The binder covers a patch on glycogen synthase from Streptococcus merionis where a helix lies beside a strand and its adjoining loops, a surface that mixes hydrophobic, polar and charged side chains. The target sequence may represent just one domain of the protein.

Target sequence: MTDINQTILKKASGENRLKPDEQRYYLGTYKERVLLTVKLTDVSSDPIKNHFSHLLSDFQAKETSLTLKISGKLDDSLQLFYLKLAQESGIASSIIDEVDNSSPLGLVLHTNHAINQEKLDIKEQFPNIIQKPSPSPKASQKTFWSKLFGR

Starting sequence of the 92-residue minibinder: DRRRRYVYIVAGVPAAVLDRIARARPDGDLVYLSEADLDRLRRARGTRAFVYDADGRIVRSRRLDAPAALDRIRSELDVPPGSYLVFRVRLQ

The two are predicted to dock like this:
Amino acid sequence: MTDINQTILKKASGENRLKPDEQRYYLGTYKERVLLTVKLTDVSSDPIKNHFSHLLSDFQAKETSLTLKISGKLDDSLQLFYLKLAQESGIASSIIDEVDNSSPLGLVLHTNHAINQEKLDIKEQFPNIIQKPSPSPKASQKTFWSKLFGR
Amino acid sequence: DRRRRYVYIVAGVPAAVLDRIARARPDGDLVYLSEADLDRLRRARGTRAFVYDADGRIVRSRRLDAPAALDRIRSELDVPPGSYLVFRVRLQ
């Protein structure tokens, strides 16, 4: 008889965490690996939701190992919305249910290696995202954000 | 260097669907249990349930706040026939 508790315990690995405050803030990853963050106060914004799949596609063109971390503080429908987007894009995702740590971030898109981007927040990287209409799916495959203002 | 990890508990999932589920889980390992073993899981705390449709697409996720029987969880999550129920358990 397989003991489920024994099976679960055999998978347990207690290890020291490097930079624990940073990992709590960035939903289980290091700042150096982060490509994009979205604050909890922004995750329900329609412009952000409507552009997010195209942003994922753009990052996938540049990086091969992407993970989307989703805060468990999002309501269930938003969690599912972003889970579906990640799955449809072929991006691994995880819901972070560690409620004891108050990160202001609702979403973290990151790699498995150092990138060291200067601007992480979606509104800093894409300052006009709030004012943009929903992107055309056919237009998303080009350098969308860098050419948006001069199309 | 790993922090606290999760275990994703699956039963009766076809290989093609399992591969889609496995690709989506960066934070834990899959553990395969029999249906009888799943009954013991209903008393675990800190668990999240996921429902995948027959093609392996995510259709529901819910944190389980209290112990519940497997049959009750299937009813509460409105699990359609042909869907797959996957539990994520936090390692202690």

All structures and binding effects described here are computed, not measured. Each variant is compared with the parent sequence, meaning the best design up to that point.

## Variant 1: D37N and I58Q

With D37N and I58Q, predicted binding is much weaker. Binder Asp37 only grazes target Ile4, but binder Ile58, in a loop, rests against Leu83, Lys84 and Gln87 of the target helix. The variant has no reliable placement on the target. A polar glutamine at that largely hydrophobic contact is the likelier cause, though the edits are not separated.

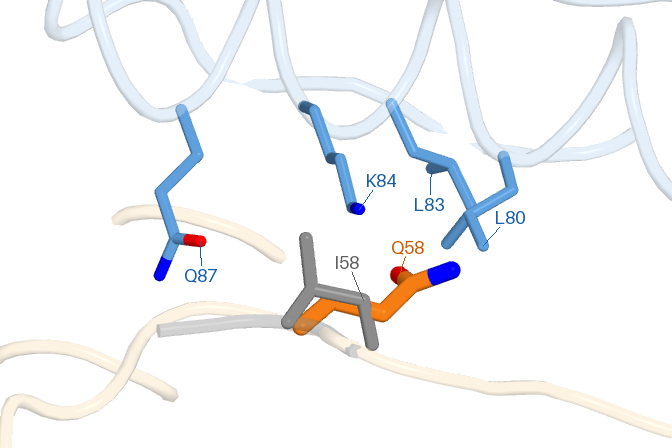
I58Q beside target Leu80, Leu83, Lys84 and Gln87, with the old side chain gray, the new one orange and target residues blue. Only one of the repeated predictions is pictured each time, with dashes for its possible hydrogen bonds; the text follows the consensus of the predictions, so the two can differ.

## Variant 2: D27N

The D27N variant is predicted to bind far more weakly. In the parent sequence, loop residue Asp27 hydrogen-bonds to target Ser94; with asparagine, the complex becomes uncertain. The two side chains are nearly the same shape, which suggests that the negative charge matters.

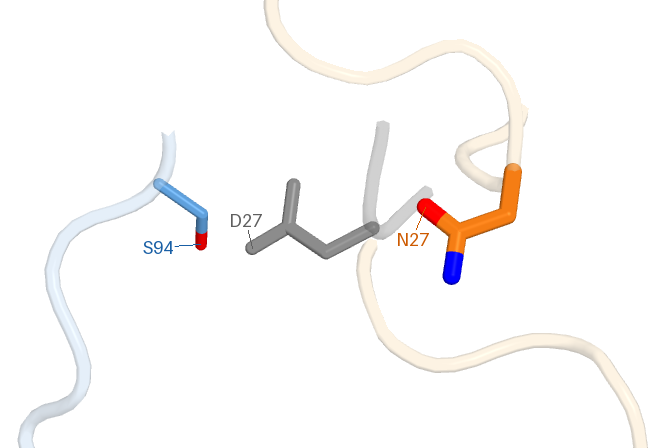
D27N with target Ser94.

## Variant 3: R88H

R88H is expected to hurt greatly. From the binder's fifth strand, Arg88 hydrogen-bonds to the backbone of target Ile95 and forms a salt bridge with target Asp97. Histidine gives no dependable binding arrangement, probably because it is too short and too seldom charged to do both jobs.

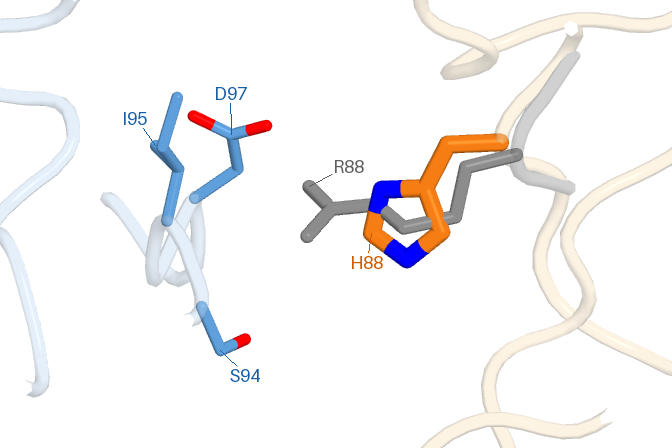
R88H with target Ser94, Ile95 and Asp97.

## Variant 4: I9V

Predicted binding is weaker with I9V. Ile9, in the binder's first strand, brushes target Ile8, while the smaller valine makes no lasting contact. So faint a contact explains little, and packing within the binder may also be involved.

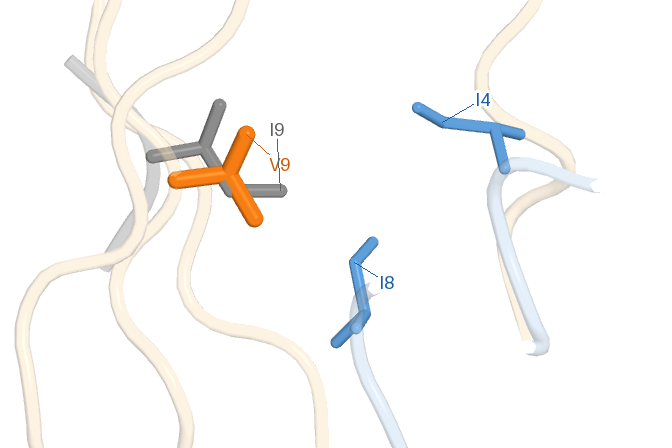
I9V with target Ile4 and Ile8.

## Variant 5: Y6F and R48E

Together, Y6F and R48E are expected to hurt badly. Binder Tyr6 hardly reaches target Asp97. Arg48, in the binder's third strand, forms a salt bridge with that aspartate, hydrogen-bonds to target Gln79 and lies against target Ile95. The variant finds no convincing placement. Repulsion between the new glutamate and Asp97 is plausible, although losing the tyrosine hydroxyl may contribute.

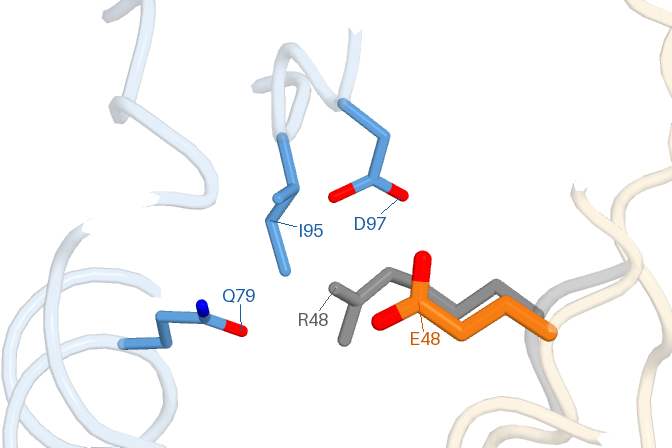
R48E with target Gln79, Ile95 and Asp97.

## Variant 6: R88V and Q92L

The variant carrying R88V and Q92L is predicted to bind much more weakly. Binder Gln92 has no regular contact to lose, whereas valine cannot reproduce the side-chain bonds from Arg88 to target Ile95 and Asp97. The complex is again poorly defined, consistent with the histidine result.

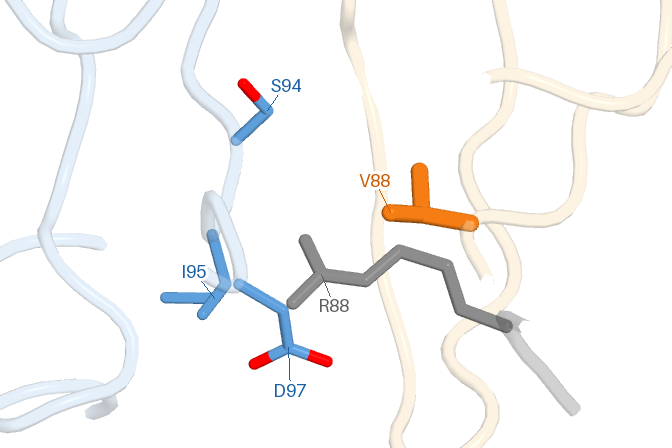
R88V with target Ser94, Ile95 and Asp97.

## Variant 7: R4E and R88V

When R4E accompanies R88V, predicted binding is far weaker, with no trustworthy placement. Binder Arg4 is a loop residue without a stable target contact. The loss of Arg88 could account for the result, so it says little about position 4.

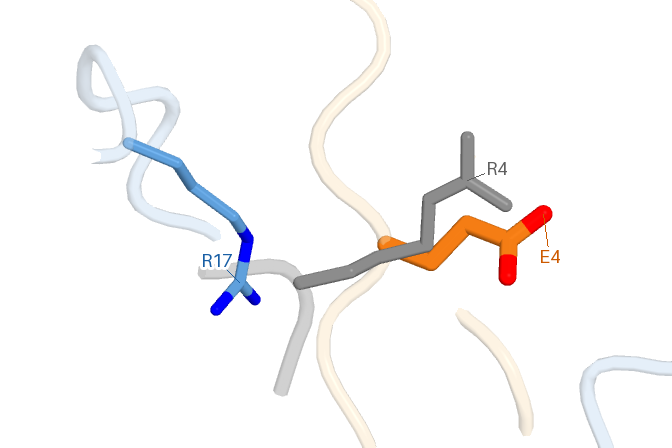
R4E with target Arg17.

## Variant 8: A24V and S61D

A24V with S61D is expected to hurt severely. Ala24, in the binder's first helix, makes a backbone hydrogen bond with target Ser93. Ser61, in its fourth strand, lightly touches target Asp76, Leu80, Leu83 and Ile95. No clear arrangement survives the edits. Valine may crowd the backbone contact, or aspartate may sit poorly among hydrophobic groups and another acid.

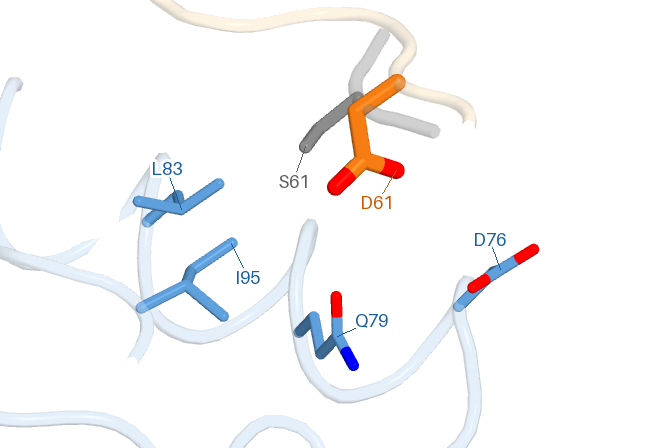
S61D with target Asp76, Gln79, Leu83 and Ile95.

## Variant 9: R20S

R20S leaves predicted binding about the same. The slight contact between binder Arg20 and target Gln87 disappears, and the binder shifts. Among other exchanges, binder Asp27 trades its hydrogen bond to target Ser94 for a salt bridge with target Arg17, so gains may offset losses. The starting design remains the parent sequence.

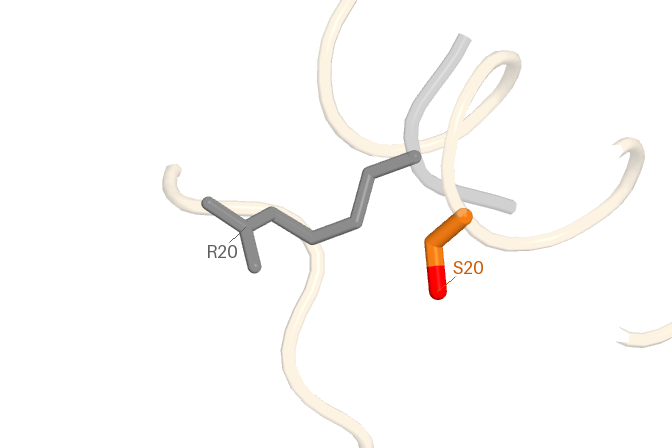
R20S on the binder.

## Variant 10: S61V

With S61V, the binder is predicted to bind more tightly. Where serine only skims the surface, valine settles against target Gln79, Leu80 and Leu83, and a compact hydrophobic group likely suits those leucines. As the binder shifts, its Phe50 meets target Ile95 and its Arg63 hydrogen-bonds to the backbone of target Gly72. S61V joins the parent sequence.

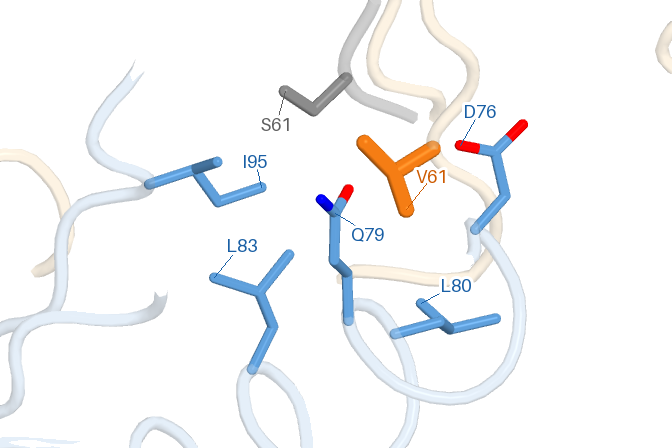
S61V with target Asp76, Gln79, Leu80, Leu83 and Ile95.

## Variant 11: R2Y, D27G, R48E and R63P

Predicted binding is much weaker with R2Y, D27G, R48E and R63P. Binder Arg2 has no consistent contact, but the other edits remove the side chain bonded to target Ser94 and the arginines at 48 and 63, both paired with target Asp97. Proline may also disrupt the binder's fourth strand. The complex becomes uncertain, and no single edit can be blamed.

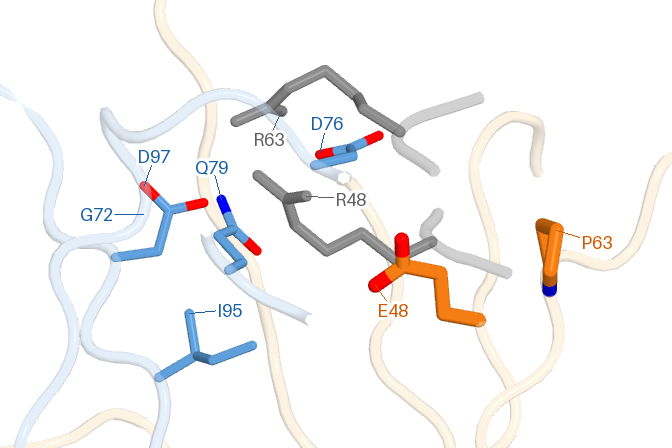
R48E and R63P with target Gly72, Asp76, Gln79, Ile95 and Asp97.

## Variant 12: I58T

I58T is expected to hurt considerably. Binder Ile58 now lies against target Leu80, Leu83 and Lys84, with a backbone hydrogen bond to target Gln87. Threonine keeps the branched shape, yet gives no reliable placement. Alongside the earlier glutamine, this suggests that the position needs hydrophobic bulk.

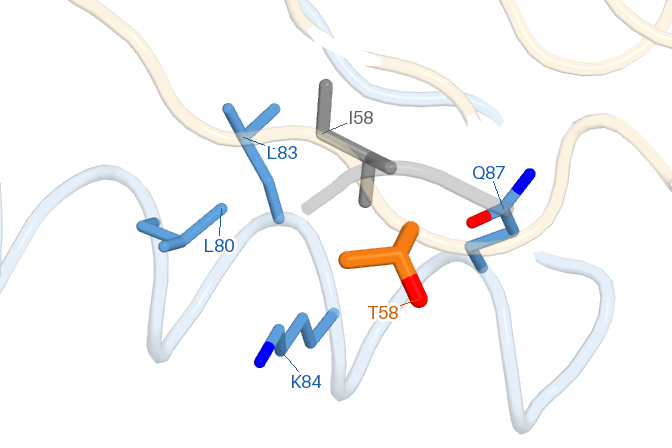
I58T with target Leu80, Leu83, Lys84 and Gln87.

## Variant 13: R48V and V61R

Combining R48V and V61R makes predicted binding far weaker and leaves the complex ill defined. Valine at 48 cannot form arginine's bonds to target Gln79 and Asp97, while arginine at 61 brings a long, charged chain to the target leucines. Either mismatch could be responsible.

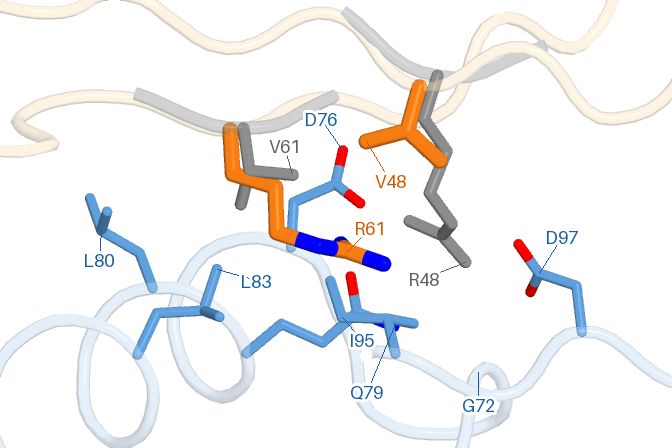
V61R and R48V with target Asp76, Gln79, Leu80, Leu83, Ile95 and Asp97.

## Variant 14: A11S, R42L, G56A and R60G

The combination of A11S, R42L, G56A and R60G is expected to help. Binder positions 11 and 42 have no persistent contact before or after, position 56 keeps its backbone hydrogen bond to target Gln87, and position 60 still just grazes target Leu80. The binder shifts, bringing its Phe50 onto target Leu83, while its Ile58 gains packing on Gln87 and loses it on Leu80. The benefit may be indirect and cannot be assigned to one edit. All four enter the parent sequence.

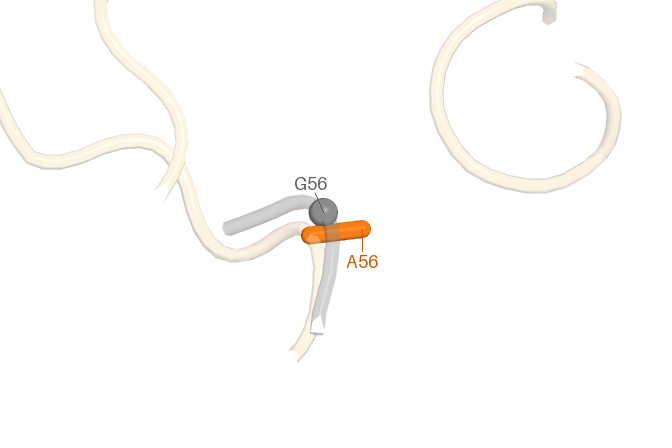
G56A on the binder.

## Variant 15: L33P

Predicted binding is essentially unchanged by L33P. Leu33, in the binder's second strand, touches target Ile4 in the starting design but no longer holds a contact, and proline makes none either. With a shift in position, binder Ile58 regains target Leu80, while binder Phe50 leaves target Leu83 and binder Tyr6 loses a hydrogen bond to the target Asp97 backbone. The edit is not kept.

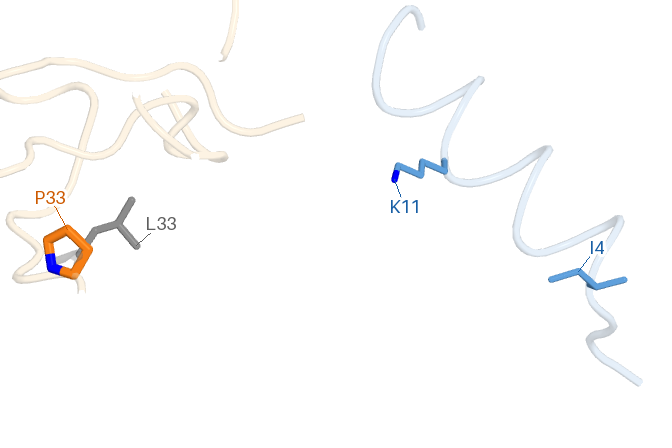
L33P with target Ile4 and Lys11.

## Variant 16: D29N, R45Y, V61A and R62A

With D29N, R45Y, V61A and R62A, the binder is predicted to bind more weakly. Its positions 29 and 45 make no regular contact, and 62 only brushes target Asp76 either way. Binder Val61 rests against target Asp76, Gln79, Leu80 and Leu83, whereas alanine retains only Leu80. That lost packing is the likeliest explanation, though it is not tested alone.

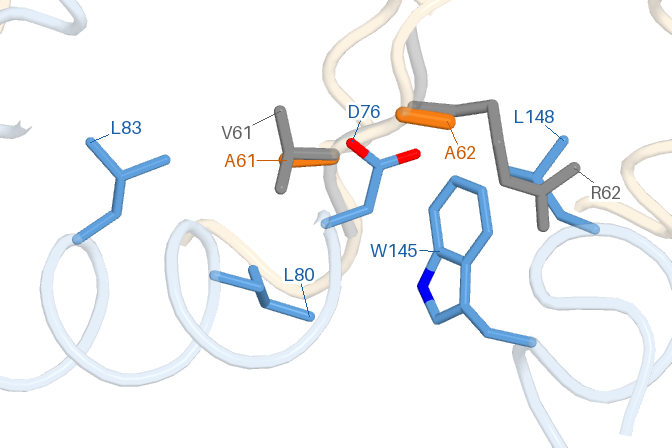
V61A and R62A with target Asp76, Leu80, Leu83, Trp145 and Leu148.

## Variant 17: D19A and S83E

Predicted binding is stronger with D19A and S83E. Neither binder position, one in a helix and one in a loop, holds a target contact before or after. Elsewhere, binder Tyr6 gains a hydrogen bond and binder Arg90 a salt bridge to target Glu98, while binder Phe50 leaves target Leu83. The contacts do not reveal how the edits cause this. Both are kept.

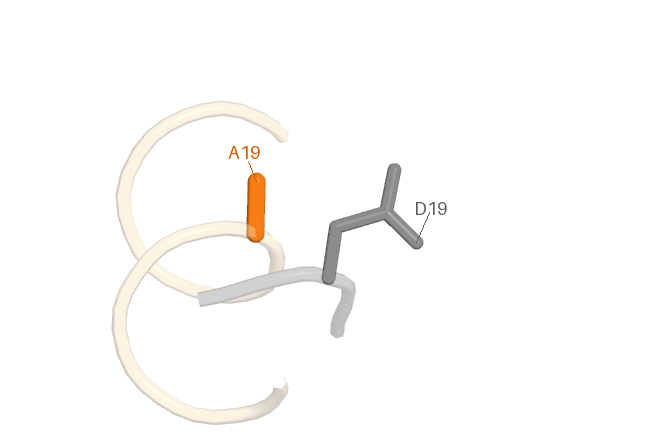
D19A on the binder.

## What this target wants from a binder

The best design is variant 17, which carries A11S, D19A, R42L, G56A, R60G, S61V and S83E. It is predicted to bind much more tightly than the starting design, with a confidently modelled interface.

Final sequence: DRRRRYVYIVSGVPAAVLARIARARPDGDLVYLSEADLDRLLRARGTRAFVYDADARIVGVRRLDAPAALDRIRSELDVPPGEYLVFRVRLQ

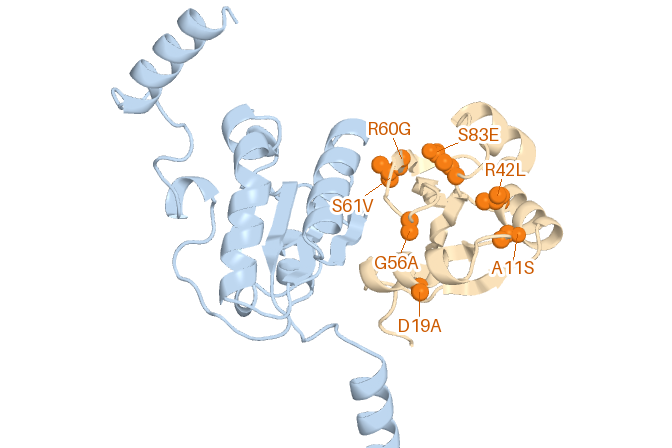
The final complex, with the target pale blue, the binder pale orange and side chains that differ from the start shown as orange spheres.

Against the target helix, the predictions favor branched hydrophobic side chains: isoleucine at binder position 58 and valine at 61, both covering target Leu80 and Leu83. The backbone at binder positions 56 and 58 adds hydrogen bonds to target Gln87.

Around the target's acidic residues, they favor arginine. Binder Arg48, Arg63 and Arg88 converge on target Asp97, while binder Arg62 pairs with target Asp76 and binder Arg90 with target Glu98. Of these, only Arg88 is tested by a single edit. Along the target strand, binder Phe50 covers Ile95, binder Arg25 bonds to Ser93, and binder Asp27 bonds to Ser94.

The predictions argue against polar residues at 58, replacing Arg88 or neutralizing Asp27, and more mildly against shortening Ile9. With less certainty, since those edits come in combinations, they also disfavor replacing Arg48, or putting a charged or very small side chain at 61.